Substitutions in an antibody Fv against a DUF4139 protein

The target is a DUF4139 domain-containing protein from Mucilaginibacter.

Target sequence: MKKYLFIALMLISRLCFSQPVDINTRPAFELKLFVSDSNFYKAAMPATSYVIQNKIIQIFPGEEIFIEADIVKDSLVNLKRVSAIVSKKKTLTISFTQISEGKAHKQMELRVSNPFSKNLEYSAQMNLMKQKRWVKTDVLPVRAGIQSFEFWPDVITTMALSDLYLKD

Starting Fv, numbered sequentially along its heavy (H:) and light (L:) chains: VH: QVQLQQPGAELVKPGASVKLSCKASGYTFYQDTMNWVKQRPGQGLEWIGNVFLVYDYANYNEKFKNKATLTVDTSSSTAYMQLSSLTSDDSAFYYCVRAYNGVFGYWGQGTLVTVSA VL: EIVMTQAAPSVPVTPGESVSISCRSSKSLLDVLGEILLNWFLQRPGQSPQLLIYRNDERASGVPDRFSGSGSETAFTLRTSRVEAEDVGVYYCMQFEERPYTFGSGTKLELK

This is the structural model for those sequences.
Amino acid sequence: MKKYLFIALMLISRLCFSQPVDINTRPAFELKLFVSDSNFYKAAMPATSYVIQNKIIQIFPGEEIFIEADIVKDSLVNLKRVSAIVSKKKTLTISFTQISEGKAHKQMELRVSNPFSKNLEYSAQMNLMKQKRWVKTDVLPVRAGIQSFEFWPDVITTMALSDLYLKD
Amino acid sequence: QVQLQQPGAELVKPGASVKLSCKASGYTFYQDTMNWVKQRPGQGLEWIGNVFLVYDYANYNEKFKNKATLTVDTSSSTAYMQLSSLTSDDSAFYYCVRAYNGVFGYWGQGTLVTVSA
Amino acid sequence: EIVMTQAAPSVPVTPGESVSISCRSSKSLLDVLGEILLNWFLQRPGQSPQLLIYRNDERASGVPDRFSGSGSETAFTLRTSRVEAEDVGVYYCMQFEERPYTFGSGTKLELK
């Protein structure tokens, strides 16, 4: 009886005094990517930010994230990860996915929605699995009100998006 | 292996236009761009602009925005640059350069444009 | 736009010598993730430019290992440890941090 009461009080204490989850921090996780039928890439990833310094969006394969932005002189500023879309007109949806055929890598896909009335320009860097190095990559603007798709043949462990602005 | 085919020379009159071609061979990725570079005799290199090879979208150096028009025929992997209202200042070599993610690895042999009355 | 400066218009060399070619940028070429967005090209007489070094320190395919690049945010160096006759030509640096992409004025490597 005392052991169950103690365990129950600890569980109730955990629930009653849970700390707020920082929605800008993804928990530690195992990154697993297909390479070929017999090979995987696996890495233990520490807890990391979705948005770095309110400026840089970091996204891993398998994620879909929502980013609210303020517009100041056509620049997207005060980037903020949110858990759900509340303000559709200020929120980007970004997803990053590995596309495979069975267990063989085919390509990486980035989807970016543009909720704004102007074209969205941004810079992209990719962390390449083989080189373990960040590489700037050319991307198209996302048309006003549209979702765009970008594809790479490389195995990419992380994408970083930055310098987001609106242009006619 | 990637190869870029450009015509060797174009002789044109002042005030005319010329359309330069650059045919790319080999596999094309979504991030591939065809870049155009001007080199006047005895002078350095100037980036004119680029176009994506898979999607007809161009970026321009402001200096050339009213001089050059960049396009692509995606079905033939052929990029084009039209130069308008030609003057003697437009006499130069024009290179096409295929780049993948900032790696400017493949240069055409260049087209010498001569503007002469 | 970013101005690229190569202060030496020419460098005379003796075959077998080590040589360094300098390039400076008017703005940092370091991207937000710590990569330097600078390329080096060699234009041999009568030829189009050829990529030697990309992203500051990576040799292009087929480029001899006597070539190396290094640099900081605004100051960059191309080195070759032993100059050969086929290394004669004009060397250009180029930035691709922001459009318009810009080249240095060139440094001509000449045999004495």

All structures and effects on binding described here are computed predictions, not laboratory measurements.

H:Y55Q leaves predicted affinity about the same. Glutamine rests against target Leu140 as the CDR-H2 tyrosine does, suggesting that this contact needs no ring. L:Val32 loses touch with target Ile56. The starting design remains the incumbent, the best design so far and the basis of the next variant.

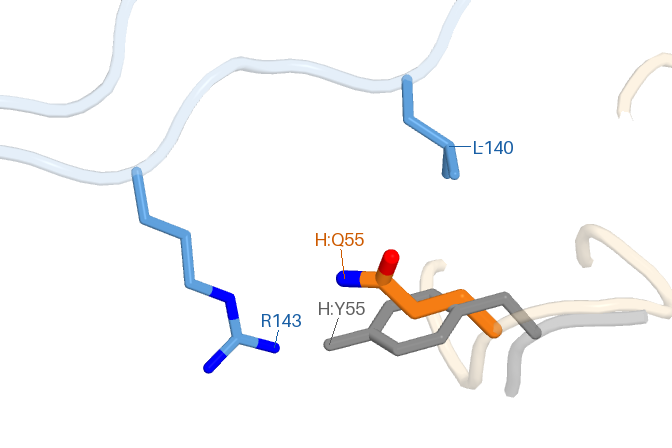
H:Y55Q beside target Leu140 and Arg143, with the old side chain gray, the new one orange and target residues blue. Throughout, dashed lines are the polar contacts of just the one model drawn; some don't hold up in repeat predictions, and the text doesn't count them.

H:Y100W/L:D57N is predicted to diminish binding sharply. In the incumbent, H:Tyr100 hydrogen-bonds to target Asp154 and L:Asp57 forms a salt bridge with target Arg133. The variant cannot be placed reliably on the target, so its contacts are unknown. Removing the hydroxyl, the charge or both could be responsible.

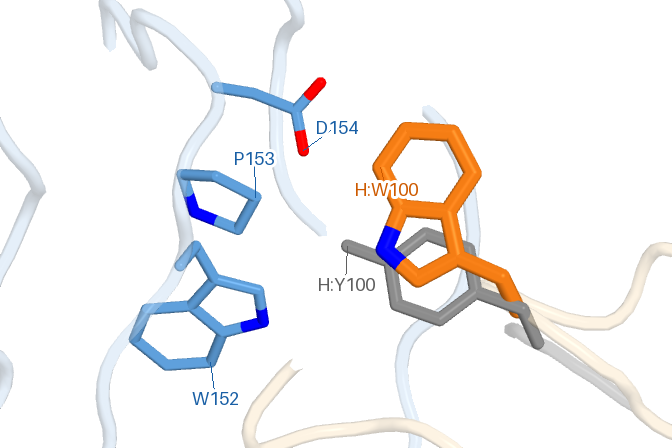
H:Y100W with target Trp152, Pro153 and Asp154.

With L:L33V/L:L37Q, predicted affinity is higher, and this variant becomes the incumbent. Both CDR-L1 positions keep their target partners: Gln125 and Trp134 for L:Val33, and Lys136 for L:Gln37. Elsewhere, H:Thr33, H:Asn101 and L:Val32 gain packing against target Asp138, Val135 and Ser162, respectively, while H:Asn101 loses its hydrogen bond to the Asp138 backbone. A smaller side chain and a polar neighbor for the lysine may help the loop settle, but neither substitution is tested alone.

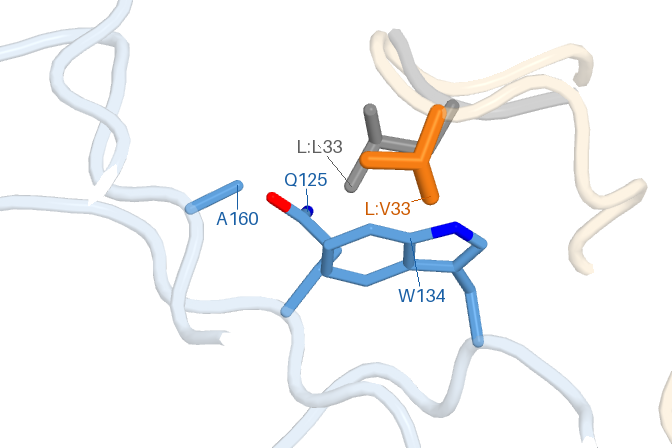
L:L33V with target Gln125, Trp134 and Ala160.

L:E58W is predicted to be harmful. The CDR-L2 tryptophan still lies against target Arg133 and also reaches Gln131, but it cannot replace the glutamate's salt bridge. Charge pairing appears to matter more here than added surface.

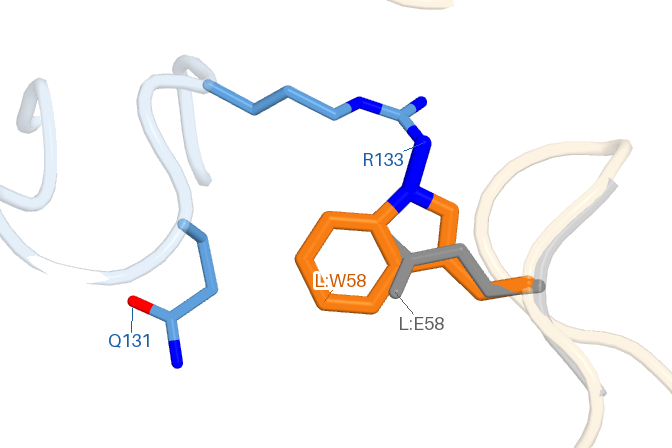
L:E58W beside target Gln131 and Arg133.

Predicted affinity is lower for H:F52Y/L:D57E. H:Tyr52 trades packing on target Val139 for a hydrogen bond to its backbone, and L:Glu57 only grazes target Arg133, losing the salt bridge despite keeping the charge. Other losses include the bond from H:Gln31 to target Glu150. The longer acid may misplace its carboxylate, although this pair does not isolate that effect.

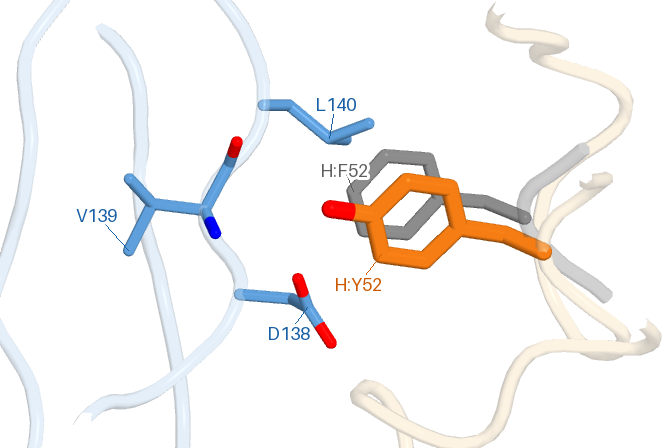
H:F52Y with target Asp138, Val139 and Leu140.

H:Q31Y is predicted to be very harmful. The incumbent's CDR-H1 glutamine hydrogen-bonds to target Glu150 and the Phe151 backbone while touching Trp152. Tyrosine packs against all of these and keeps the backbone bond, but loses the bond to Glu150. New polar contacts from L:Arg99 and L:Tyr101 to target Asp138 do not compensate. The site may suit a slender polar side chain better than a ring.

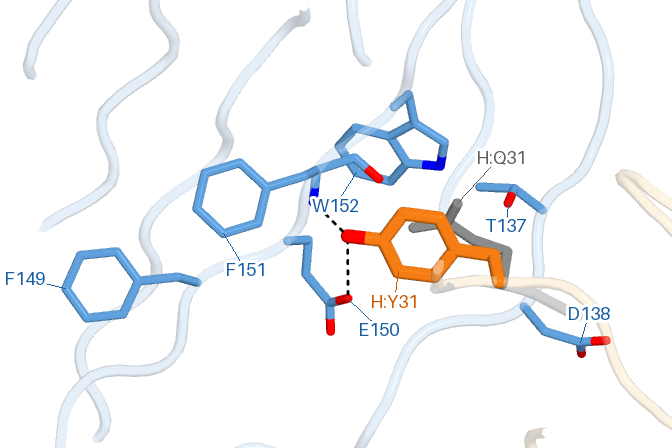
H:Q31Y among target residues including Glu150, Phe151 and Trp152.

H:Y57F/L:V33Y lowers predicted affinity. H:Phe57 stays against target Leu140 and Pro141 but has no hydroxyl to bond with Glu121. L:Tyr33 keeps target Trp134, leaves Gln125, touches Ala160 and hydrogen-bonds to Gln58. Meanwhile, L:Phe96 loses its hold on target Lys136, and L:Val32 its contact with target Ser162. The larger ring may displace the light-chain loops, though either substitution could carry the cost.

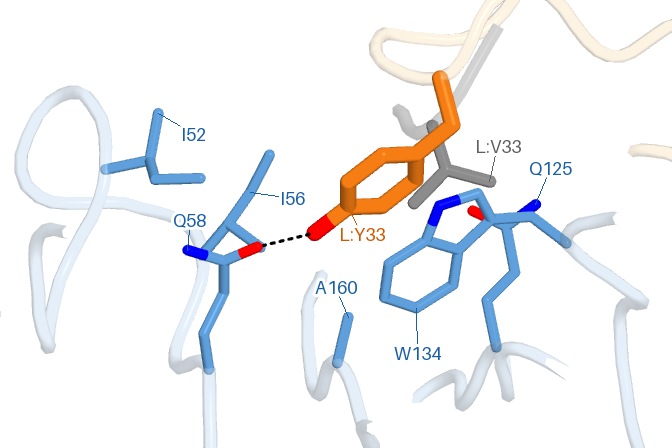
L:V33Y with target Gln58, Gln125, Trp134 and Ala160.

L:D57Y is predicted to diminish binding. The salt bridge to target Arg133 disappears, and tyrosine finds no stable partner in its place. This single substitution supports a role for the short acid, which the asparagine and glutamate variants could only suggest.

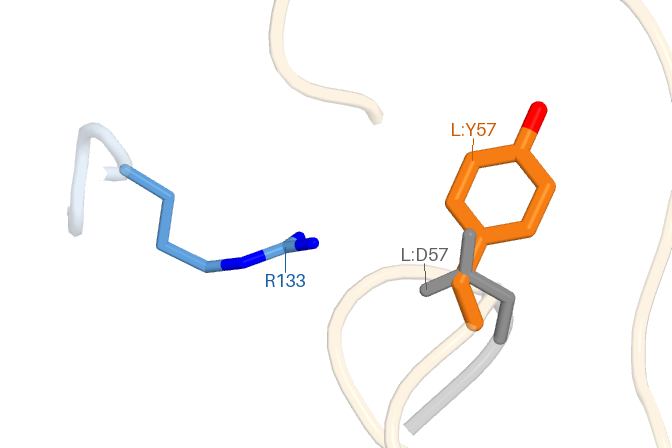
L:D57Y beside target Arg133.

For H:Q31W, predicted affinity is far lower. Tryptophan preserves the hydrogen bonds to target Glu150 and the Phe151 backbone and adds packing on Leu140. Elsewhere, L:Arg99 gains a salt bridge to target Asp138, while L:Gln37 leaves target Lys136. These contacts do not explain so large a drop, but the similar result with tyrosine suggests that bulk is poorly tolerated.

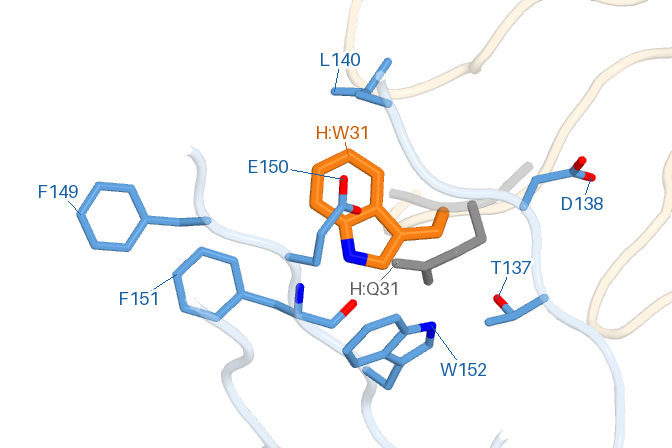
H:Q31W with target Leu140, Glu150, Phe151 and Trp152.

H:F52W is predicted to be harmful. Tryptophan covers target Asp138, Val139 and Leu140 just as phenylalanine does, and H:Asn101 gains contact with target Met126. The contacts offer no clear cause; the larger ring may simply fit less well.

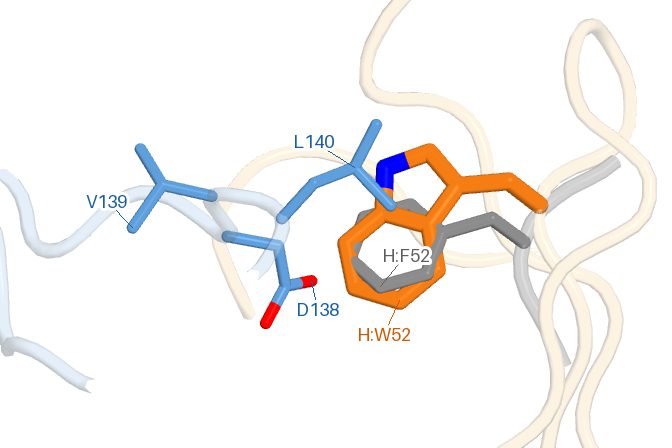
H:F52W against target Asp138, Val139 and Leu140.

H:Y55M/L:F96L is predicted to be harmless but brings no gain, so the incumbent stands. H:Met55 replaces a hydrogen bond to target Arg143 with packing that spans Leu140, Pro141 and Arg143. In CDR-L3, L:Leu96 stops packing on target Lys136 but keeps its main-chain hydrogen bond, which needs no ring. Packing gained elsewhere may offset the losses, which include the bond from H:Tyr100 to target Asp154.

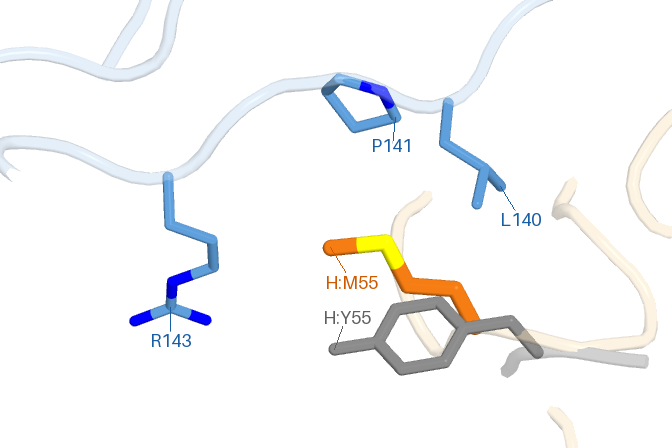
H:Y55M with target Leu140, Pro141 and Arg143.

Predicted affinity falls with H:F29V/H:Q31L. H:Val29 still touches target Pro153, and H:Leu31 still touches target Trp152, but the hydrogen bonds to Glu150 and the Phe151 backbone are gone. This fits a preference for glutamine, although the smaller side chain at H:29 may also contribute.

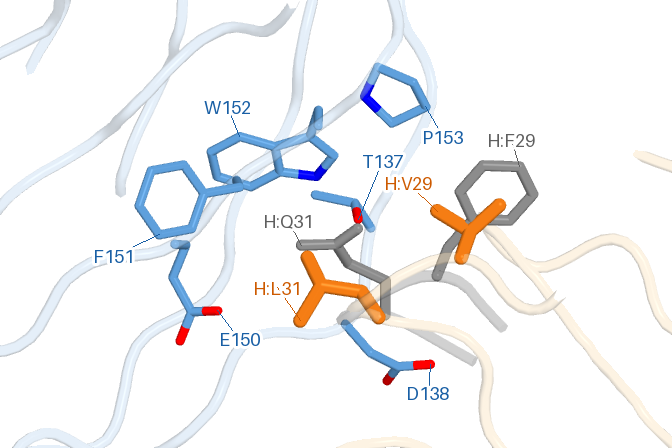
H:F29V/H:Q31L with target Glu150, Phe151, Trp152 and Pro153.

H:G102F is predicted to boost binding and joins L:L33V/L:L37Q in the incumbent. The CDR-H3 glycine hardly reaches target Lys136, whereas phenylalanine lies along Lys136, Thr137 and Asp138. The ring probably fills unused space over this strand, outweighing the lost contact between H:Thr33 and target Asp138. Even polar residues offer backbone and aliphatic surface for such packing.

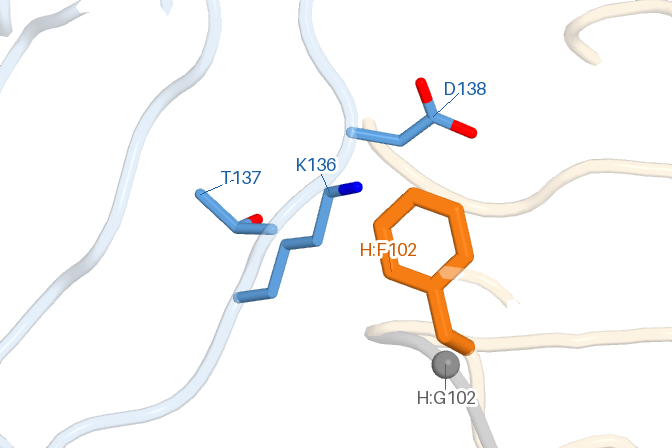
H:G102F with target Lys136, Thr137 and Asp138.

H:F52Y, now alone, leaves predicted affinity essentially unchanged and is not kept. Tyrosine again swaps packing on target Val139 for a bond to its backbone, and H:Tyr100 gains contact with target Pro153. This points to L:D57E as the costly member of the earlier pair, with the caveat that the incumbent has since changed.

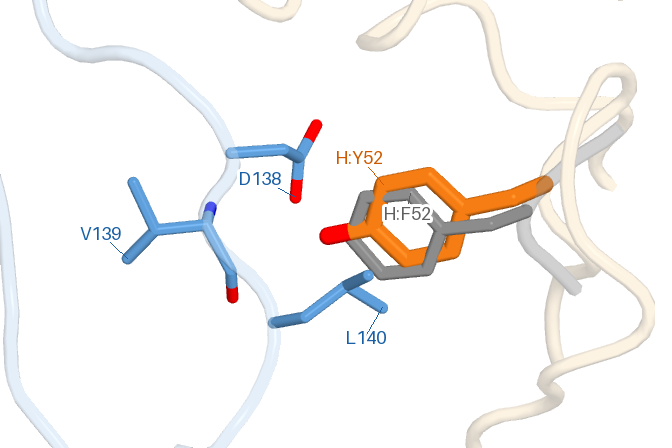
H:F52Y beside target Asp138, Val139 and Leu140.

H:Y30T/L:E35V is predicted to diminish binding. H:Thr30 hydrogen-bonds to the backbone of target Phe151, where tyrosine provided packing. L:Val35 retains target Trp134 but loses both packing and the salt bridge with Arg133, and the L:Arg55 backbone also loses its bond to that arginine. Weaker engagement of Arg133 is a plausible cause, but cannot be separated from removal of the H:30 ring.

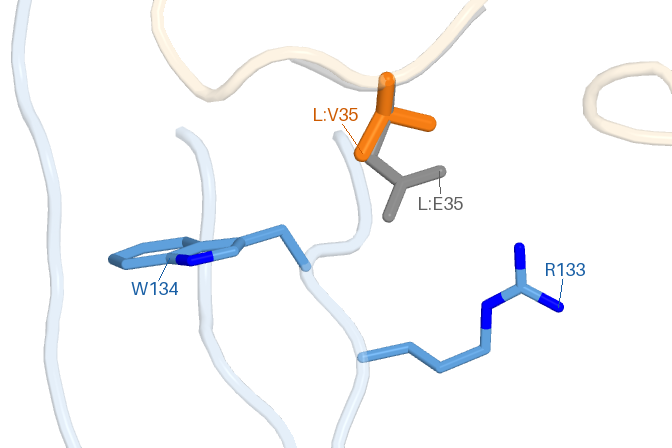
L:E35V with target Arg133 and Trp134.

H:Y57H is predicted to be neutral, and the incumbent is retained. Histidine packs on target Leu140 and Pro141 as tyrosine does. In this incumbent the tyrosine no longer bonds to target Glu121, so either ring appears adequate.

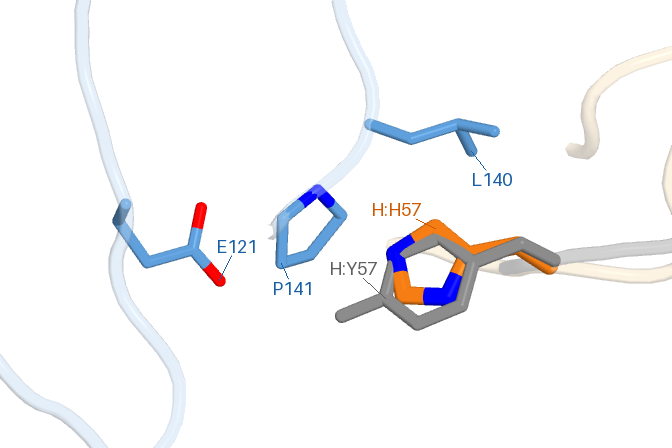
H:Y57H with target Glu121, Leu140 and Pro141.

The best design overall is H:G102F/L:L33V/L:L37Q. Its predicted affinity is far higher than that of the starting Fv, and its interface is modelled with confidence.

Final sequence: VH: QVQLQQPGAELVKPGASVKLSCKASGYTFYQDTMNWVKQRPGQGLEWIGNVFLVYDYANYNEKFKNKATLTVDTSSSTAYMQLSSLTSDDSAFYYCVRAYNFVFGYWGQGTLVTVSA VL: EIVMTQAAPSVPVTPGESVSISCRSSKSLLDVVGEIQLNWFLQRPGQSPQLLIYRNDERASGVPDRFSGSGSETAFTLRTSRVEAEDVGVYYCMQFEERPYTFGSGTKLELK

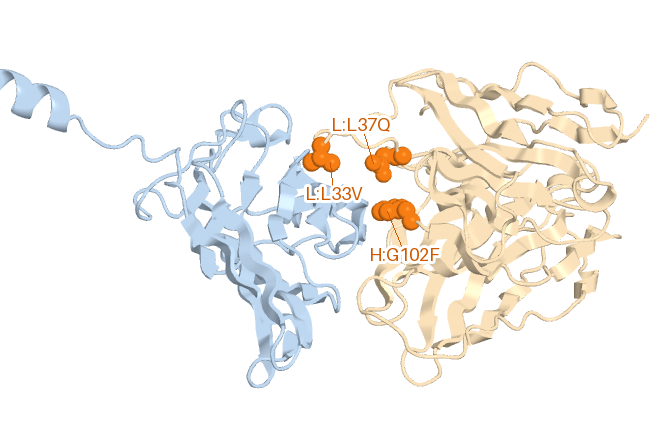
The final complex, with the target pale blue, the binder pale orange and the side chains from H:G102F/L:L33V/L:L37Q as orange spheres.

The predictions favor a binder that follows the target strand from Arg133 to Val139, pairing charge at one end and covering surface along the rest. L:Glu35, L:Asp57 and L:Glu58 supply acids around target Arg133. H:Phe102 covers target Lys136 to Asp138 better than glycine, and phenylalanine or tyrosine at H:52 continues to Leu140. L:Val33 and L:Gln37 are favored as a pair over leucines near target Trp134 and Lys136. Against target Glu150 to Trp152, the preferred side chain is the slim, hydrogen-bonding H:Gln31.

There is more latitude near target Leu140 and Pro141, where H:55 accepts glutamine or, alongside L:F96L, methionine, and H:57 accepts histidine. H:Phe29, H:Tyr30 and H:Tyr100 are reasonable to retain, though each is changed only within a pair. The predictions disfavor replacing the acids around target Arg133, putting aromatic rings at H:31 and enlarging H:52 to tryptophan. Added bulk is predicted to help where it occupies open space, and to hurt where it displaces a well-matched polar side chain.